Designing a minibinder against a peptidase inhibitor I78 family protein

The target was a peptidase inhibitor I78 family protein from unclassified Alphaproteobacteria. Its binding site consisted of a strand with backbone available for pairing, flanked by helices rich in alanine and acidic residues and by loops carrying both kinds of charge.

Target sequence: MAGSDMPESSMPGSDVDESDMSMGEEAAADEAAAGCQAAADALGVWIGKSYEEAKGDIEAGEGVAMIRVIRPDQAVTQDFRPDRLNVELDAEDNVTRIYCG

Starting sequence of the 93-residue minibinder: SYEVEEGGYRASIVRKGGRSFLVIRDPNDNVELLNLKSPDAAKVFKRNFDEYRDAVLMRLILRAIEALKKYLKDELERKQLKEIYDFVKENLQ

Structure prediction before any mutation:
Amino acid sequence: MAGSDMPESSMPGSDVDESDMSMGEEAAADEAAAGCQAAADALGVWIGKSYEEAKGDIEAGEGVAMIRVIRPDQAVTQDFRPDRLNVELDAEDNVTRIYCG
Amino acid sequence: SYEVEEGGYRASIVRKGGRSFLVIRDPNDNVELLNLKSPDAAKVFKRNFDEYRDAVLMRLILRAIEALKKYLKDELERKQLKEIYDFVKENLQ
């Protein structure tokens, strides 16, 4: 149950103005999320292949500013960031999953 | 290729394929890369800042930028890096 701002870190005293979210900020967030999803879709061909082979394409991905590479069995934050590309690896450094979150 | 380290975290700026990345590695070897060539890099960093709110990590980021900004020639990348630097410095205080 999150608004467009993930965890509600907004000020509690702005109830009267909450309907007037920044249009520039919302538009930029939508574009970043769309860019991440397009990158995740295009990079799906690397699932099952080594990260070393894939990393050139993953790191060059258009429309993606932030990439998180996740080692197996490692705790990462459970927050959802639609503009962050996640690349999960197995113990042999093969790509197992690519997604936005 | 220069890397700064503090508290088990490592930070560097890496050039690949004509792009520069701010790279942060946690003590468990999870890696985050921020593509400074992206015109949205600083904005995305700020939106995701909750994960960087640790004082050790903020200091590490500032130190990495201070040490490595002189090696970046691209105007867009330098602008992104300065915006990130200013933002982190403001939040550290």

All structures and outcomes were computed rather than measured, with each effect judged by comparing predicted interfaces.

In the starting model, the binder's fourth strand paired with the target strand, with binder Val31, Leu33 and Asn35 making backbone hydrogen bonds to target Val69, Ile67 and Ala65, respectively. The binder's first helix lay over target Met66 and the loop containing Arg81, Asp83 and Arg84. Each round made replacements in the parent sequence, meaning the best binder up to that point.

Round 1 tested K16R, and its predicted effect on binding was a large improvement. Lys16, on the binder's second strand, had formed a salt bridge with target Glu59. Arginine kept that bridge, although it also came near the positively charged target Lys55. Its broad guanidinium group may have engaged the carboxylate better, but the contacts alone did not explain so large a gain. K16R was carried forward.

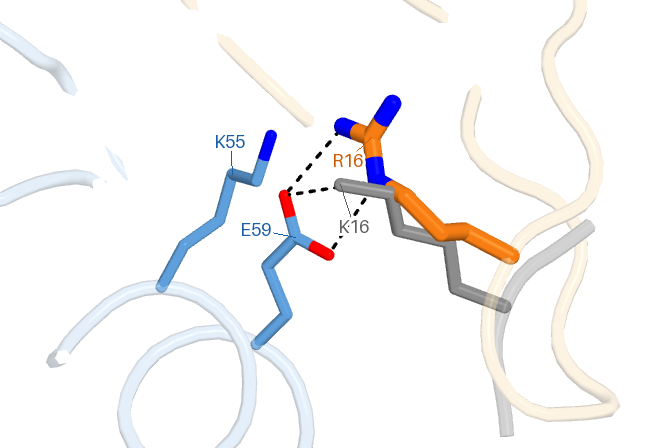
K16R beside target Lys55 and Glu59, with the old side chain in gray, the new one in orange and target residues in blue. The close-ups each come from a single predicted structure, whose polar contacts are dashed; some don't hold up in repeat predictions, and the text doesn't count them.

In round 2, F45Y was expected to leave binding about as it was. Both rings, at this position in the binder's first helix, only grazed target Met66, and the added hydroxyl found no partner on the target. The parent sequence was retained.

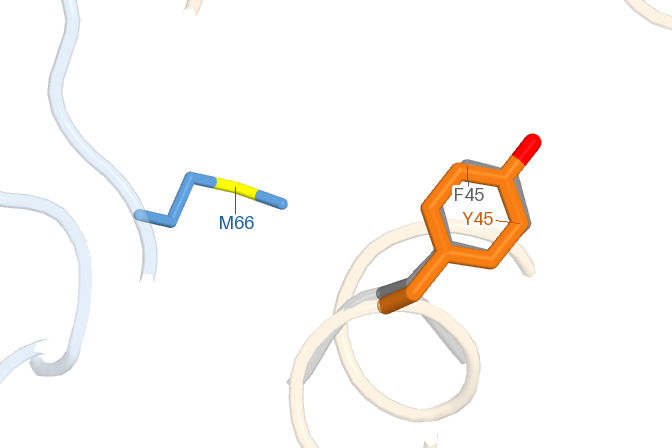
F45Y beside target Met66.

In round 3, the L33M/M58A form performed worse than the parent sequence in the prediction and was dropped. Binder Met33 preserved leucine's backbone bond and packing with target Ile67 and also reached Glu59, but the salt bridge from binder Glu51 to target Arg84 disappeared. Position 58, in the binder's second helix, had no consistent contact with the target in either form. Shortening it may have disturbed the binder's own packing, although neither replacement was tested alone.

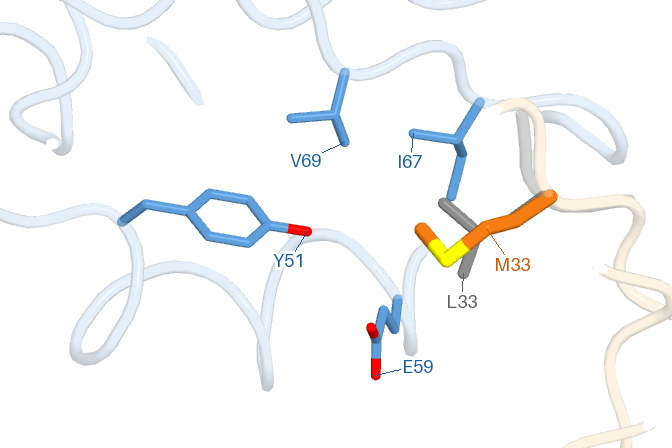
L33M among target Tyr51, Glu59, Ile67 and Val69.

For V31A/R47E in round 4, the computed call was much worse. Binder Ala31 maintained the backbone bond to target Val69. In the binder's first helix, Arg47 had rested against target Ala29 and formed a salt bridge with Asp83, whereas glutamate put a negative charge near target Glu25 and Asp83. Repulsion was a plausible cause, but the loss of valine, which favors strands, could also have contributed. Neither replacement was kept.

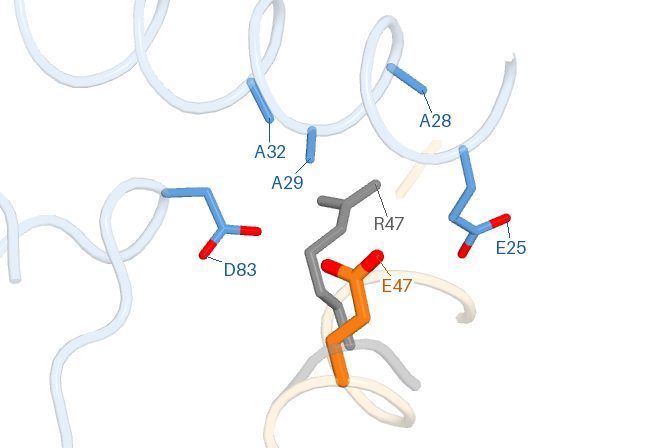
R47E among target Glu25, Ala28, Ala29, Ala32 and Asp83.

Round 5 tested F21V, and its modelled effect on binding was a large reduction. Phe21, on the binder's third strand, had lain against target Glu59. Valine made no lasting contact, and the binder shifted, with its Arg19 leaving target Ala60 and its Arg25 forming a salt bridge with target Glu59. The ring had apparently helped to seat the binder, and it was retained.

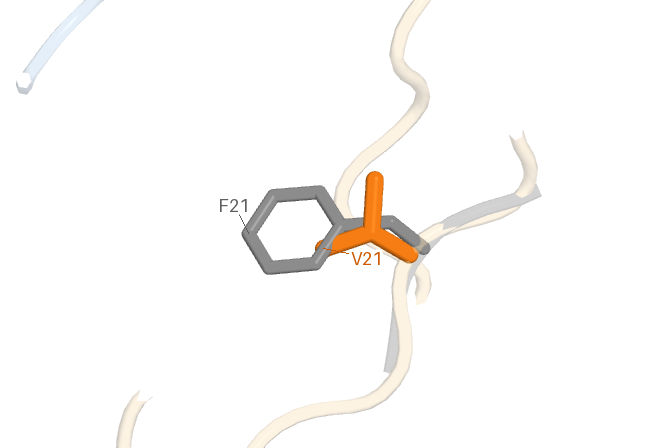
F21V, with the old binder superimposed on the new pose and no target residue near enough to draw.

In round 6, N30S/E32K was expected to weaken binding greatly and was discarded. On the binder's pairing strand, Asn30 had touched target Gln74 and bonded to the backbone of Arg71, while serine bonded to the backbone of target Val69. Binder Glu32 had packed against target Arg68 and formed a salt bridge with Arg84, whereas lysine merely brushed target Ala65 and Met66. The binder moved, and its Val31 and Leu33 lost their backbone pairing. A positive charge probably suited this arginine-rich patch poorly, though the serine's share was unknown.

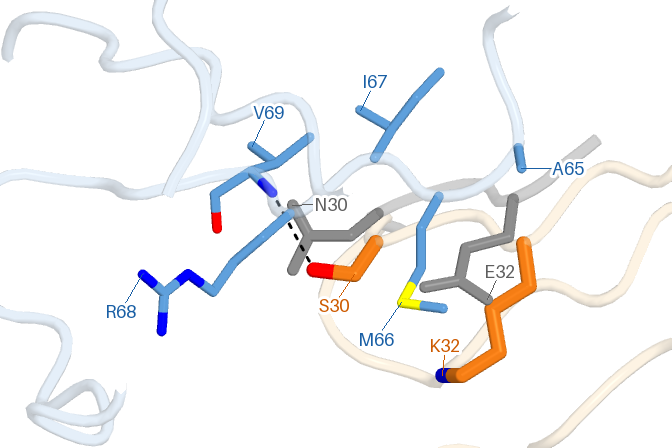
N30S/E32K along target Ala65 to Val69, with the old binder superimposed on the new pose.

In round 7, the N30V form performed better than the parent sequence in the model and took its place. Binder Val30 gave up the hydrogen bond to the backbone of target Arg71 and nestled among target Arg68, Gln74 and Val76. A branched, nonpolar side chain suits a strand and can cover the carbon-rich parts of such neighbors, which seemingly outweighed the lost bond.

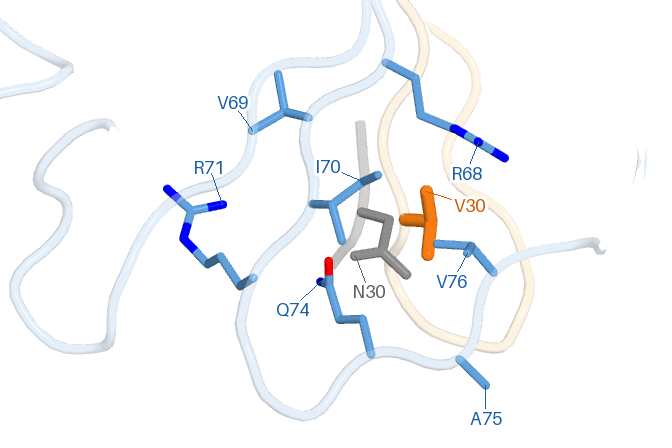
N30V near target Arg68, Arg71, Gln74 and Val76.

For L33S in round 8, the predicted call was no real difference. Binder Ser33 lost leucine's packing against target Ile67 but kept the backbone bond to it. This suggested that the backbone mattered more than the side chain here, although new contacts elsewhere, including binder Tyr52 against target Met66, may have compensated. Leucine stayed in the parent sequence.

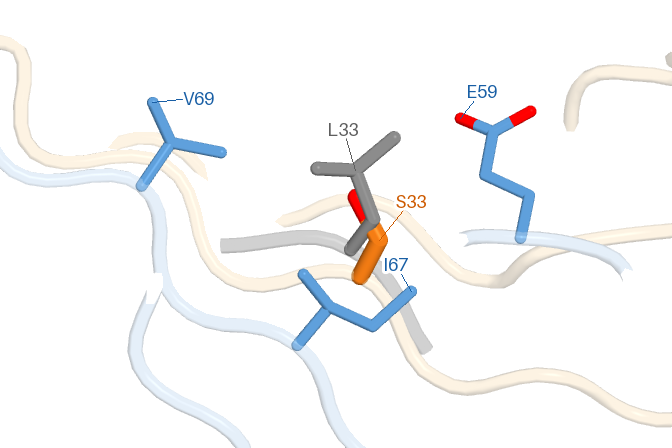
L33S beside target Glu59, Ile67 and Val69.

Round 9 tested F21L, and its computed effect on binding, judged against the parent sequence, was a large reduction. Binder Leu21 still lay against target Glu59, so the contacts offered no clear explanation. Together with the valine result, this implied a need for the size or flat face of phenylalanine, beyond simple hydrophobicity. The replacement was dropped.

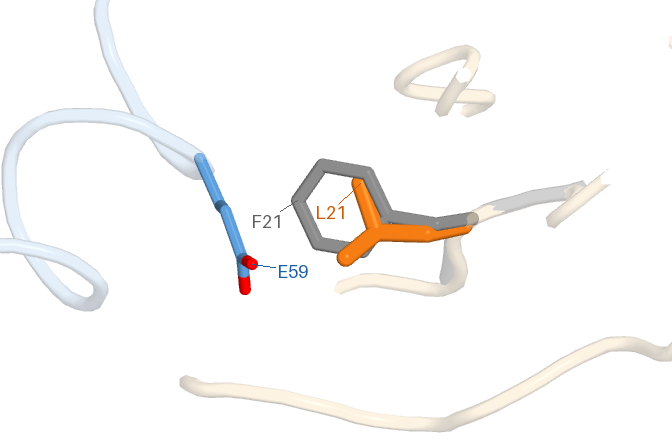
F21L beside target Glu59, with the old binder superimposed on the new pose.

In round 10, S38W was expected to weaken binding sharply and was not kept. Ser38, in the loop before the binder's first helix, had touched target Ala65. Tryptophan held that contact and added target Ala32, while binder Val44 parted from target Asp83. The bulky ring may have crowded the junction and unsettled the adjoining helix.

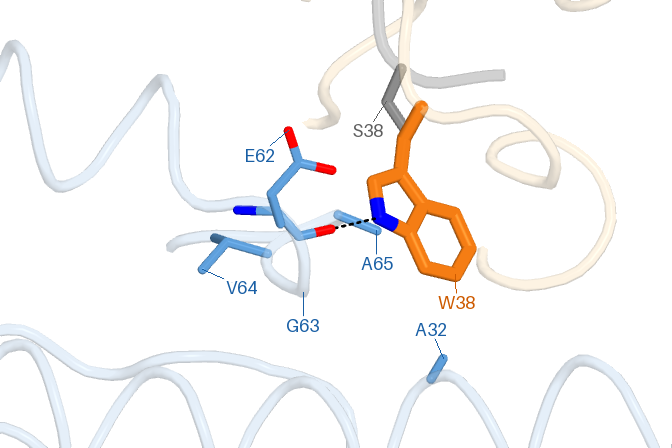
S38W among target Ala32, Glu62, Gly63, Val64 and Ala65.

In round 11, the F45S form was predicted to perform on a par with the parent sequence, which was retained. Serine lost the marginal contact with target Met66, and binder Phe49 came to rest against that methionine. With both tyrosine and serine tolerated, binder position 45 appeared to contribute little to the interface.

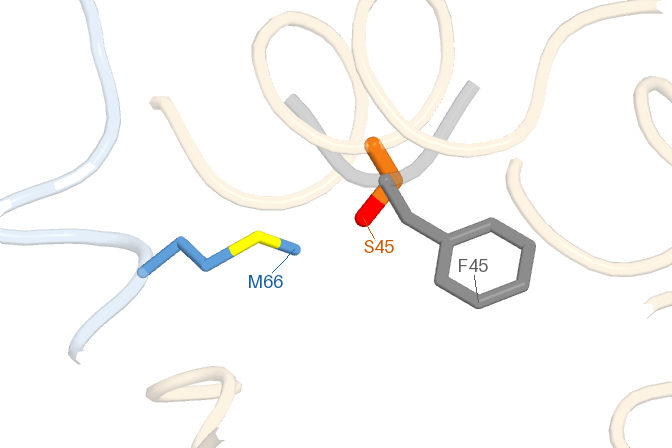
F45S beside target Met66.

For R19M/L33F in round 12, the modelled call was much worse. On the binder's third strand, Met19 touched target Ala60 as arginine had, but removed a positive charge near an acidic helix. Binder Phe33 kept its backbone bond while its side-chain packing moved from target Ile67 to Val69. The lost charge, the added bulk or both could have been responsible, and the pair was discarded.

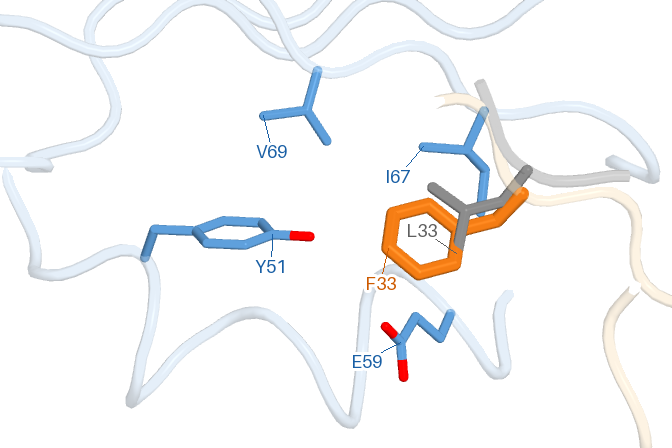
L33F among target Tyr51, Glu59, Ile67 and Val69.

Round 13 tested D40F/K43A, and its predicted effect on binding was an improvement. In the parent sequence, neither Asp40 nor Lys43 of the binder's first helix had engaged the target consistently. Phe40 now lay across target Ala28, Glu31 and Ala32, while Ala43 skimmed target Glu25, Ala28 and Ala29. Alanines leave a helix face open to a flat ring, and removing aspartate may also have eased repulsion from this acidic region. The two replacements were carried forward together, with their separate contributions unresolved.

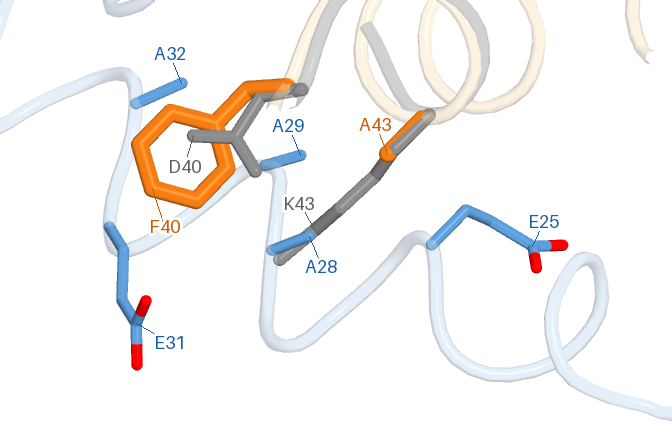
D40F/K43A beside target Glu25, Ala28, Ala29, Glu31 and Ala32, with the old binder superimposed on the new pose.

In round 14, the reversion V30N was expected to weaken binding. Binder Asn30 recovered its bond to the backbone of target Arg71 and still touched Gln74, but lost target Arg68 and Val76. This supported the inference from round 7 that nonpolar packing was worth more here than the hydrogen bond. Valine was retained.

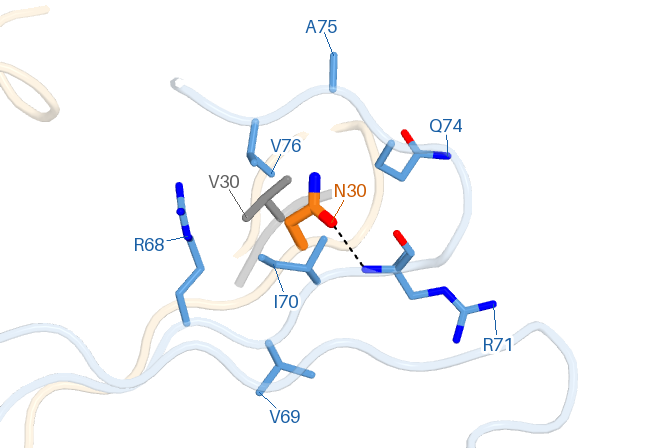
V30N near target Arg68, Arg71, Gln74 and Val76.

In round 15, the R19E/F21L form performed far worse than the parent sequence in the model and was dropped. Binder Glu19 still met target Ala60, but Leu21 scarcely reached target Glu59, and binder Asn35 lost a hydrogen bond to the backbone of target Val64. An acid near target Glu59 may have been unfavorable, but F21L alone had already been very costly, so no separate penalty could be assigned to the charge reversal.

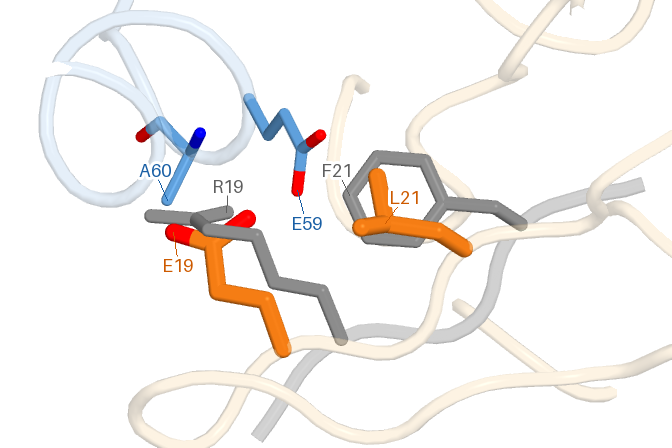
R19E/F21L beside target Glu59 and Ala60.

For R19M/A43K in round 16, the computed call was worse. Binder Met19 remained against target Ala60 and the restored Lys43 leaned on target Ala28, while the bond from binder Asn35 to target Val64 was again lost. Every variant lacking binder Arg19 had fared poorly, hinting that its charge was useful, but each had carried a second replacement. The parent sequence stood.

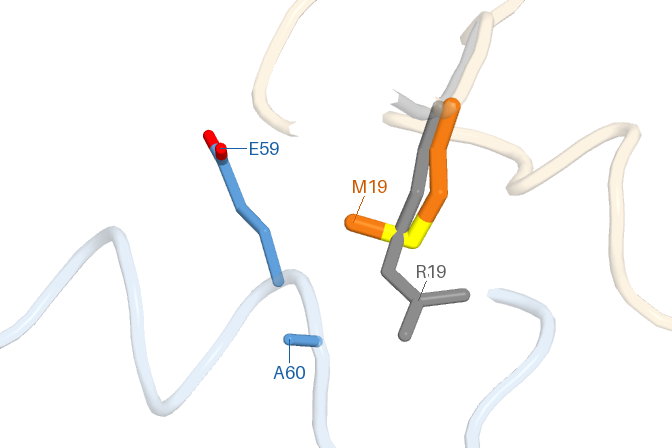
R19M beside target Glu59 and Ala60.

Round 17 tested E32P/Y52M, and its predicted effect on binding was a large reduction. The variant could not be placed reliably on the target, so its contacts were unknown. Binder Glu32 had packed against target Met66 and Arg68 and formed a salt bridge with Arg84, while Tyr52, in the binder's first helix, had only grazed target Met66. Proline lacks both the charge and a backbone amide hydrogen and may have distorted the pairing strand, though a contribution from Y52M could not be excluded. Neither was kept.

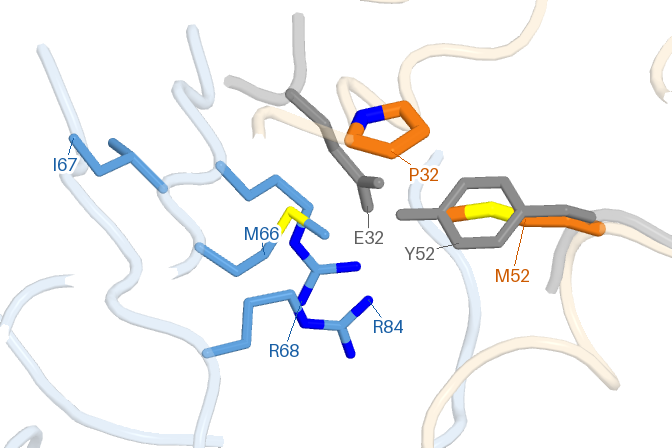
E32P/Y52M near target Met66, Ile67, Arg68 and Arg84, with the variant superimposed on the earlier design's pose.

The best design overall was the one from round 13, carrying K16R/N30V/D40F/K43A. It was predicted to bind far better than the starting design, and its interface was modelled with confidence.

Final sequence: SYEVEEGGYRASIVRRGGRSFLVIRDPNDVVELLNLKSPFAAAVFKRNFDEYRDAVLMRLILRAIEALKKYLKDELERKQLKEIYDFVKENLQ

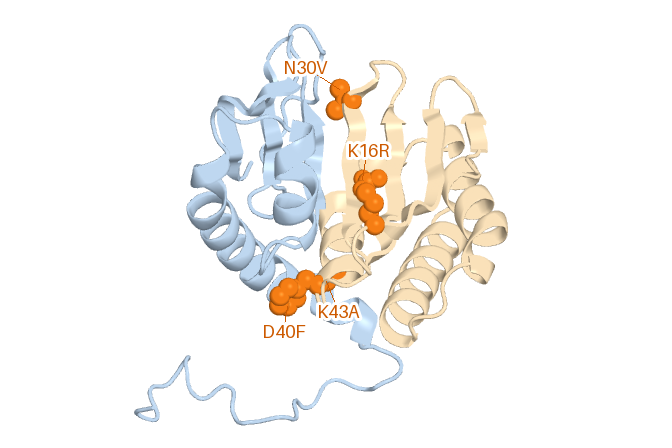
The whole final complex, with the target in pale blue, the binder in pale orange and the side chains that differ from the start as orange spheres.

Overall, the predictions favored a binder that paired its backbone with target Ala65, Ile67 and Val69 through positions 35, 33 and 31. Along that strand, they favored a small nonpolar valine at 30 against target Arg68, Gln74 and Val76, and probably an acid at 32 facing target Arg84. Beside target Glu59, they preferred arginine to lysine at binder position 16 and phenylalanine to smaller aliphatic residues at 21, with less certain support for arginine at 19. On the binder's first helix, phenylalanine at 40 together with alanine at 43 suited the alanine-rich target helix, while Val44, Asn48 and Glu51 met the charged target loop. Binder position 45 tolerated tyrosine or serine, and 33 tolerated serine.

The clearest things to avoid, according to the predictions, were valine or leucine at binder position 21 and tryptophan at 38. Paired replacements also cautioned against lysine or proline at 32, phenylalanine at 33, and an acid at 47 facing target Glu25 and Asp83.